A tyrosine lay among the β-strands that formed the binding site on this target, an SgcJ/EcaC family oxidoreductase from an unclassified Scytonema. Its ring offered a surface for packing, and its hydroxyl and backbone offered hydrogen bonds. The same strands carried aliphatic and charged side chains and led into an acidic loop.

Target sequence, possibly a single domain: MNQENIRVLLEKARDAWVTQNADALVQLFTKDGELIVPGKRWQGQEKIREEIIQFAQQYSNVKIDIKRIIILGNQAVVEWYYEDTEKASGHRNKADDVIVVDFKEGRISRWREYIDTETPANK

Starting 85-residue minibinder: SEESDAVIAEMRRLYEKAKATDDPKERKKYLKALLDLLNEYAKGLSIINDAFEYFYNNDDDDDEANEIVFILLRVAIREVRRALQ

Folding the sequences together gives this model.
């Protein structure tokens, strides 16, 4: 894929995450694509769809600010600022994410997030 | 533990040395030392494997590859610290 197509696809992914649009997000993945966050992994479009729907039941008001996209070959590394609201408590969660994205056949084959929600001084 | 704190401090020192140098050969030396140290204490972490791949598969003066390596290593040090606590 060329760099322009990768950027467009990543912007579509951000928009789908922000709107919690499971169908829009899943279409960006390959049939057997992977979504990976700390401690959890979903493989395949159906599992990813189920996770997005389940997440939207508990969290709202997603905000994403892309800080940087670095593209090299068929991979990208994304740094972004992420916020959401827990529906039950109204608590606002904030994180700095680093995401390593692999592409295959014009789609996302692997989306791996490294999430930082805490200051290192207390760990 | 005092030993774990010393290891994390050395990892951070190597990171900062690599980031501060303008010489690509010296930068590569510090980055290799940091990668080796990370791999010693937490081999098999996916972030360390990703950083290895970018480090070895790209030219020393490829600014984008270098920046990716720095991003991944910063996260890797944090992950190793969490694992050692």
């Amino acid at each position: 894929m060329n760099q322009e197509n990768i950027r467009v696809l990543l912007e579509k992914a951000r928009d789908a995450w922000v709107t919690q649009n499971a169908d829009a997000l899943v279409q960006l993945f390959t049939k057997d694509g992977e979504l990976i966050v700390p401690g959890k992994r979903w493989q395949g479009q159906e599992k990813i769809r189920e996770e997005i729907i389940q997440f939207a039941q508990q969290y709202s008001n997603v905000k994403i600010d892309i800080k940087r996209i670095i593209i090299l070959g068929n991979q990208a590394v994304v740094e972004w600022y992420y916020e959401d609201t827990e529906k039950a408590s109204g608590h606002r969660n904030k994180a700095d994410d680093v995401i390593v994205v692999d592409f295959k056949e014009g789609r996302i084959s692997r989306w791996r997030e490294y999430i930082d929600t805490e200051t290192p001084a207390n760990k | 533990s005092e030993e774990s704190d010393a290891v994390i401090a050395e990892m951070r020192r190597l990171y900062e040395k690599a980031k501060a140098t303008d010489d690509p050969k010296e930068r590569k030396k510090y980055l290799k030392a940091l990668l080796d140290l990370l791999n010693e204490y937490a081999k098999g972490l996916s972030i360390i494997n990703d950083a290895f791949e970018y480090f070895y598969n790209n030219d020393d003066d490829d600014d984008e590859a270098n920046e990716i390596v720095f991003i991944l290593l910063r996260v890797a040090i944090r992950e190793v610290r969490r694992a050692l606590q």

All structures and effects described here came from computation, and none was measured experimentally. The binder's third helix met the target's Arg112 and Tyr114, while its fourth ran from the target's Ile70 and Leu72 to Asp116 in the loop. Each mutant was made from the running best and compared with it.

The first mutant carried E79Q, in the binder's fourth helix, where Glu79 had no steady contact with the target. The predicted gain was large, and this became the running best. Gln79 only grazed the target's Tyr114, but the binder's Asp50 and Arg74 gained salt bridges to the target's Arg112 and Asp116, respectively. Removing a negative charge may have eased the approach to the acidic loop.

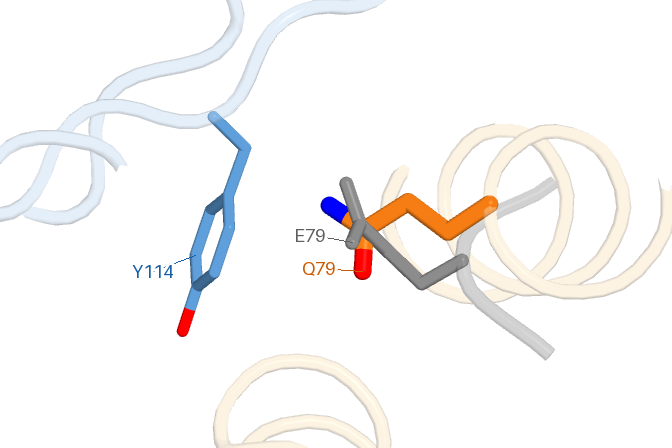
E79Q beside target Tyr114, with the old side chain gray, the new one orange and target residues blue. Throughout, dashed lines are the polar contacts of just the one model drawn; only those that persist from model to model count as bonds in the text.

Y54G, E64L and I71V were tested together. The binder's Tyr54 had touched the target's Leu72 and Gln75, Glu64 had rested on Ile70, and Ile71 on Val77, Glu79 and Val98. The set was predicted to be tolerated, without displacing the running best. Gly54 lost contact and Leu64 made little, whereas Val71 kept its predecessor's partners. The tyrosine ring appeared dispensable.

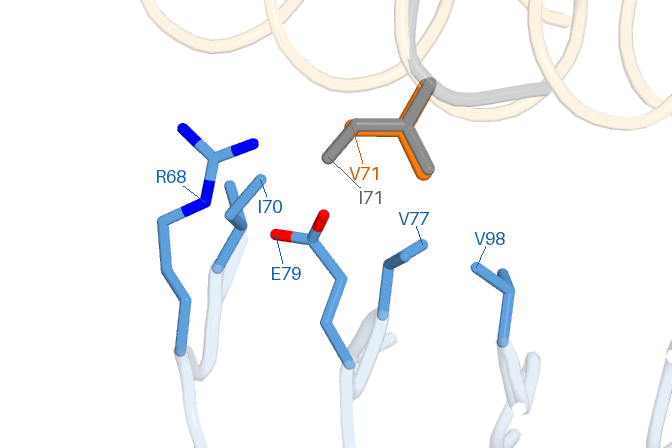
I71V with target Val77, Glu79 and Val98.

The next mutant combined E64D, E67D and R74Y. Both binder glutamates had lain against the target's Ile70, with Glu67 also pairing with Arg68, while the binder's Arg74 bridged to the target's Glu79 and Asp116. It ranked worse. Asp64 kept its packing, but the shorter Asp67 scarcely reached its partners and Tyr74 had no steady contact. The lost salt bridges were a plausible cause.

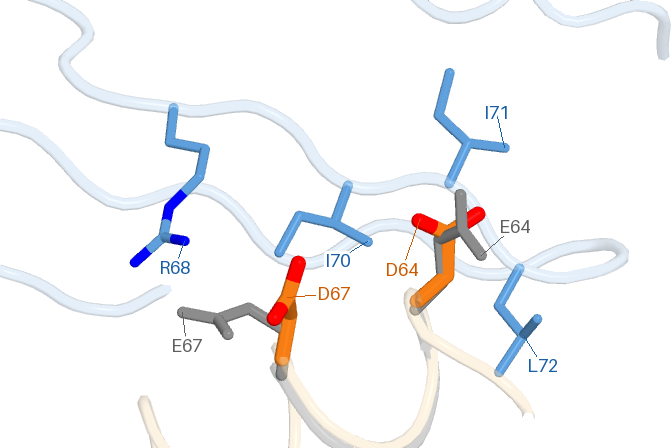
E64D and E67D near target Arg68 and Ile70.

E67Q, I68L and R74I altered the same two salt-bridging positions along with the binder's Ile68, which sat on the target's Ile70, Leu72 and Val77. The combination was predicted to be severely damaging. No reliable binding arrangement emerged, so the harm could not be traced to particular contacts.

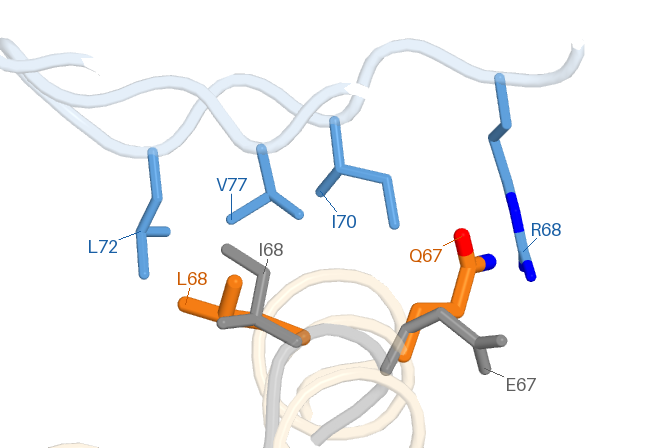
I68L and E67Q with target Arg68, Ile70, Leu72 and Val77.

E67Q then appeared with S46A and E53R. The binder's Ser46 had hydrogen-bonded to the target's Tyr114, Glu53 had no steady partner, and Glu67 still paired with the target's Arg68. The predicted effect was positive, and all three were carried forward. Ala46 kept the backbone hydrogen bond and nestled against Arg112 and Tyr114, Arg53 reached the target's Asp102, and Gln67 hydrogen-bonded to Arg68. Either the added packing or the new charge pair could have helped, and glutamine at 67 was evidently compatible with the site.

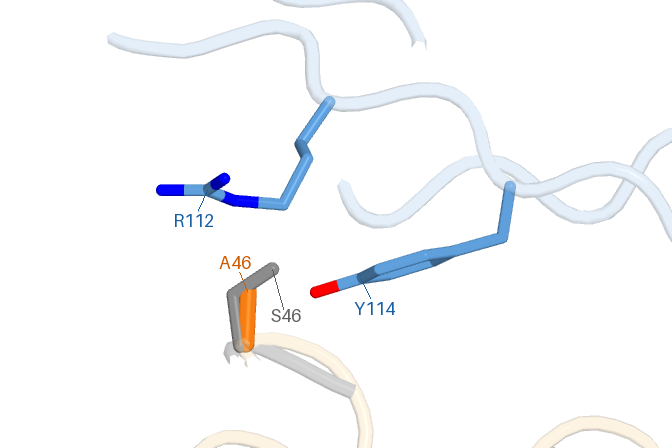
S46A beside target Arg112 and Tyr114.

L72K, R74Q and R78F fell along the fourth helix. The binder's Leu72 had brushed the target's Val98 and Val100, and the two arginines had engaged its Glu79, Asp116 and Glu118. A large predicted loss followed, and the complex could not be modelled with confidence. Placing a charge beside the valines while stripping charges from the acidic region may have been doubly costly.

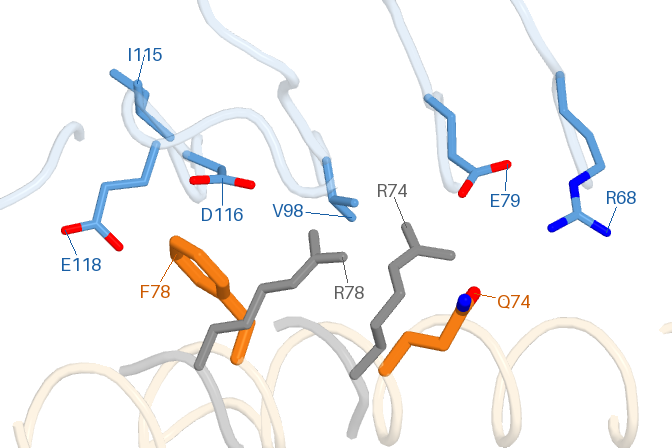
R78F and R74Q with target Glu79, Asp116 and Glu118.

Another mutant joined I47T, I68Q and R82F. The binder's Ile47 had held the target's Tyr114 by packing and a backbone hydrogen bond, Ile68 covered the aliphatic patch, and Arg82 bonded to the backbone of the target's Thr117. It ranked far worse, with no dependable placement on the target. Polar side chains probably suited the two isoleucine sites poorly, although neither was tested alone.

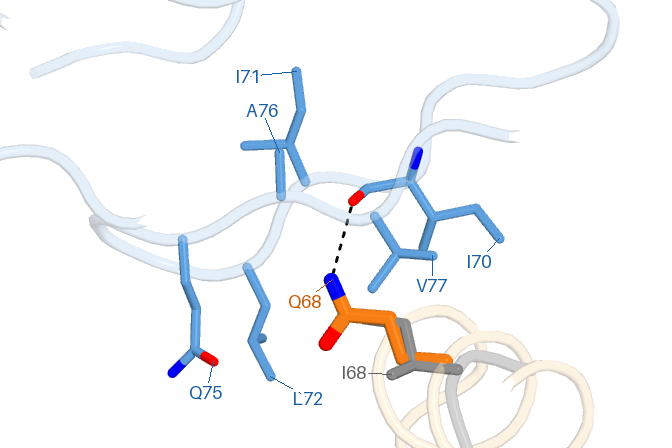
I68Q near target Ile70, Leu72 and Val77.

V75L, Q79E and R81A came next. The binder's Val75 had contacted the target's Val98 and Asp116, Gln79 lay at the edge of Tyr114, and Arg81 paired with Glu118. These substitutions were predicted to weaken binding greatly. Leu75 retained only Val98, the other two made no steady contact, and the binder's Arg78 and Arg82 lost their bonds to the loop backbone. The result agreed with the first mutant in disfavoring glutamate at binder position 79.

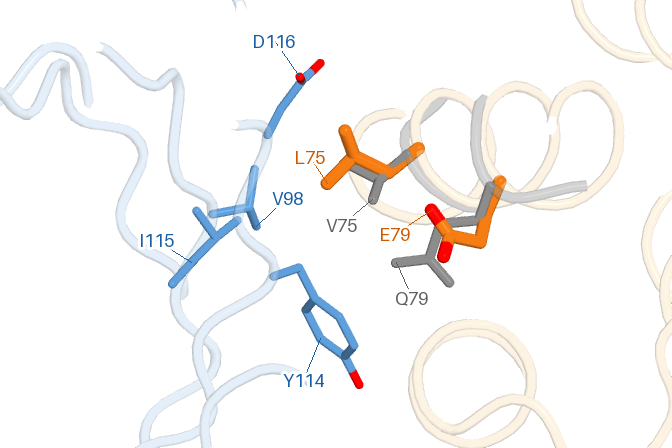
V75L and Q79E with target Val98, Tyr114 and Asp116.

R53V, L72R and Q79N replaced the binder's salt bridge to the target's Asp102 and its light contacts with Val98, Val100 and Tyr114. The predicted effect was strongly negative, and the binder's position became uncertain. This was again a mutant with a positive charge at binder position 72, which suggested that the nearby valines called for a nonpolar neighbor.

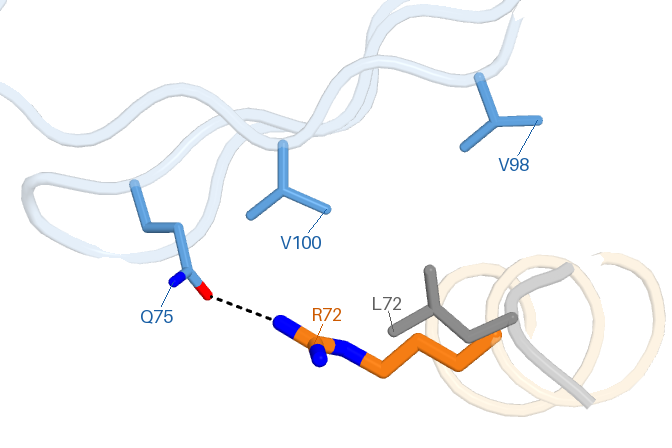
L72R near target Val98 and Val100.

Y54R, R78E and Q79M changed the binder's Tyr54, which lay on the target's Leu72 and Gln75, its Arg78, which gripped Asp116 and Glu118, and its Gln79, beside Tyr114. The mutant ranked far worse. Arg54 hydrogen-bonded to Gln75, but Glu78 hardly met Asp116, Met79 had no steady partner, and the binder's Ala46 let go of Tyr114. Repulsion between Glu78 and the acidic loop was a likely contributor.

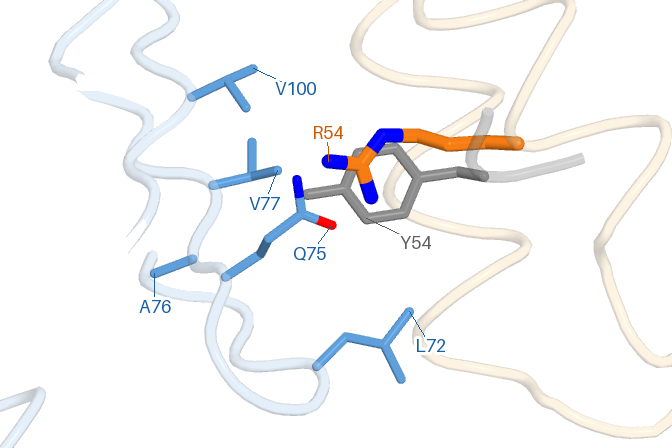
Y54R with target Leu72 and Gln75.

E64A, Q67F and I71V followed. The binder's Glu64 and Gln67 had flanked the target's Ile70, with Gln67 bonding to Arg68, and the binder's Ile71 had touched the target's Arg68, Glu79 and Val98. The predicted loss was large. Ala64 made only faint contact, Phe67 packed without the hydrogen bond, and Val71 kept just Val98. Since I71V had been tolerated in other company, suspicion fell mainly on the other two substitutions.

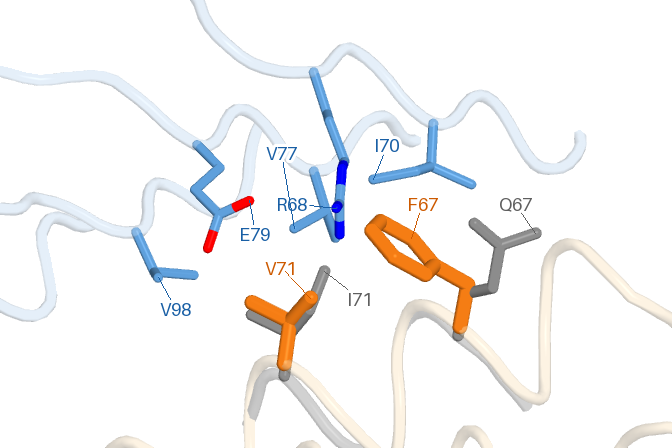
I71V and Q67F with target Arg68, Ile70, Glu79 and Val98.

R78N was tested alone, replacing the binder arginine that formed salt bridges with the target's Asp116 and Glu118 and bonded to the Asp116 backbone. It was predicted to be tolerated, and the running best stood. Asn78 kept the backbone bond and added a hydrogen bond to the Asp116 side chain. A neutral donor could apparently stand in for the charge.

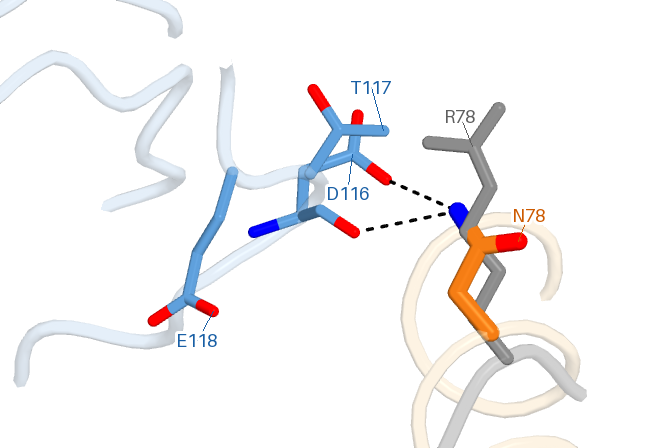
R78N beside target Asp116, Thr117 and Glu118.

Y54I, I71V and R78K revisited the binder residues facing, respectively, the target's Leu72 and Gln75, its Arg68, Glu79 and Val98, and its acidic loop. The trio was predicted to be advantageous and became the running best. Ile54 made little contact and Val71 stayed on Glu79 and Val98, while Lys78 preserved the arginine's bonds and also lay against Glu118. The binder's Ala65 now met the target's Leu72. Smaller side chains may have let the helices settle closer, but no single substitution could be credited.

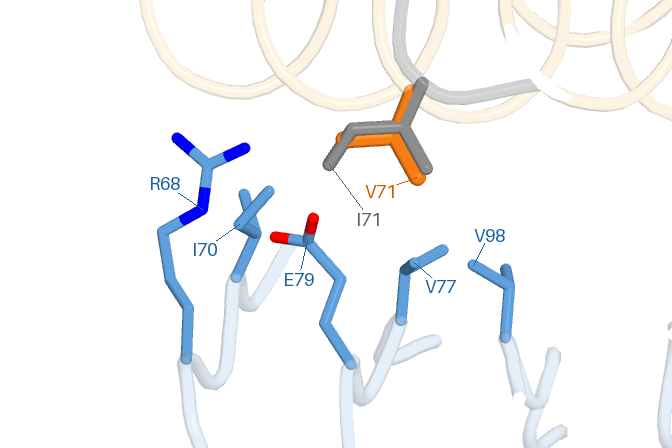
I71V with target Arg68, Glu79 and Val98.

A46D, D50P and I54V all lay in the third helix. The binder's Ala46 had rested on the target's Arg112 and Tyr114, Asp50 had hydrogen-bonded to Tyr114, and Ile54 had skimmed Leu72 and Gln75. This mutant ranked worse. Asp46 gained a salt bridge to Arg112 and Val54 changed little, but Pro50 made no hydrogen bond, and the backbone bonds from binder positions 46 and 47 to Tyr114 disappeared. Proline, which lacks an amide hydrogen, may have distorted the helix.

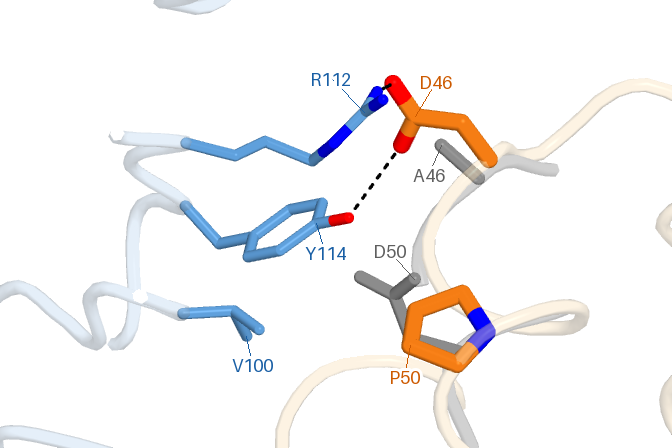
A46D and D50P with target Arg112 and Tyr114.

Q67V, R74Y and V75L replaced the binder residues that engaged the target's Arg68 and Ile70, its Glu79 and Asp116, and its Val98 and Asp116. They were predicted to weaken binding sharply. Val67 kept only Ile70, Tyr74 again found no steady partner, and the binder's Lys78 lost its bond to the loop backbone. Leu75 added contact with Tyr114, which seemingly could not repay the lost polar interactions.

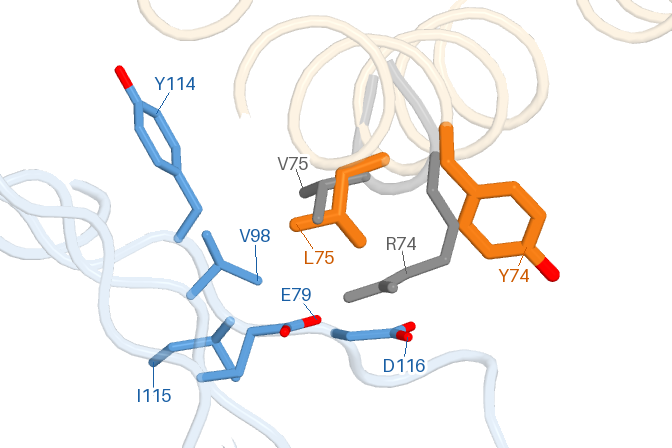
V75L and R74Y with target Glu79, Val98, Tyr114 and Asp116.

I47V was combined with D60E, in a binder loop, and A83I, near the C-terminus. Only Ile47 had been in steady contact with the target, at Tyr114. The mutant was predicted to strengthen binding and became the running best. Val47 kept the packing and backbone bond, while Glu60 and Ile83 stayed clear. The binder's Leu72 and Val75 now reached Tyr114, and Asp50 paired with the target's Arg110. Trimming position 47 may have let the helices close around the ring, though the other substitutions could have acted indirectly.

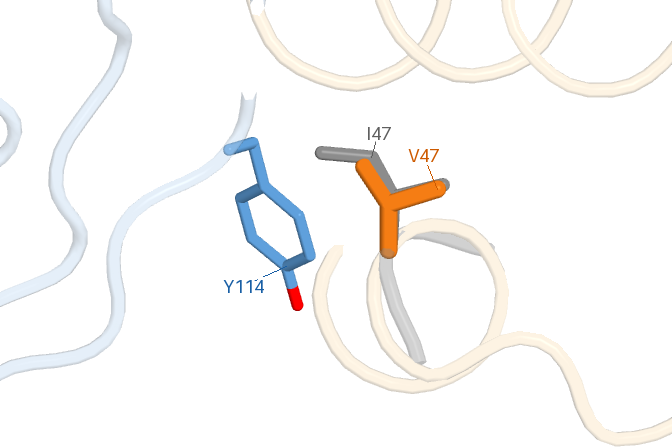
I47V beside target Tyr114.

A65L alone enlarged the binder alanine that sat against the target's Leu72. It was predicted to be highly damaging. Leu65 lay on the target's Ile70 instead, the binder's Ile68 lost the target's Leu72, and Lys78 no longer packed against Glu118. The larger side chain probably did not fit and shifted the helix.

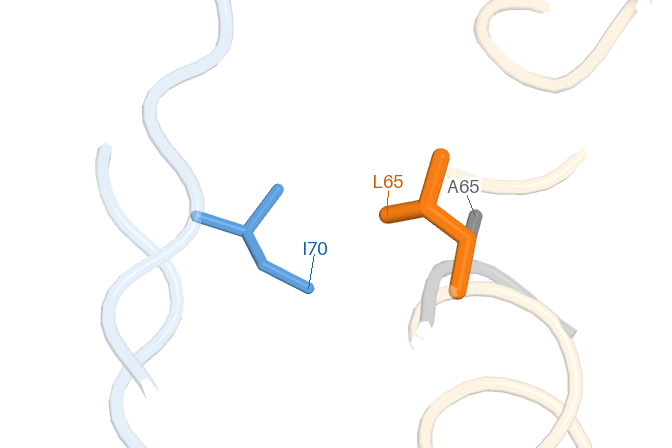
A65L near target Ile70, with the old binder laid onto the new pose.

The best design overall was therefore the one that acquired I47V, D60E and A83I on top of E79Q, S46A, E53R, E67Q, Y54I, I71V and R78K. It ranked far better than the starting binder, and its interface was predicted with confidence.

Final sequence: SEESDAVIAEMRRLYEKAKATDDPKERKKYLKALLDLLNEYAKGLAVINDAFRIFYNNDEDDDEANQIVFVLLRVAIKQVRRILQ

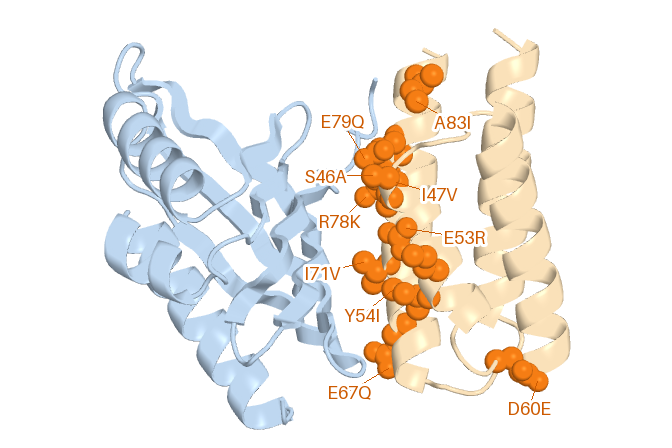
The final complex, with the target pale blue, the binder pale orange and side chains that differ from the start as orange spheres.

The predictions favored a binder that surrounded the target's Tyr114, with compact nonpolar residues at binder positions 46 and 47 making backbone hydrogen bonds, Asp50 bonding to the tyrosine, and Leu72 and Val75 packing alongside. They favored aliphatic cover for the target's Ile70, Leu72, Val77 and Val98, supplied by the binder's small Ala65, Ile68 and Val71. Among polar contacts, they favored a long side chain at binder position 67 that could bond to the target's Arg68, arginine at 74 for its Glu79 and Asp116, and a hydrogen-bond donor such as lysine at 78 for the acidic loop.

The clearest things to avoid were bulk at binder position 65 and glutamate in place of glutamine at 79, both isolated by single substitutions. On the weaker evidence of combined substitutions, the predictions also disfavored an acid at 78, a positive charge at 72, proline at 50, leucine at 75, and the replacement of Ile68 or Arg74.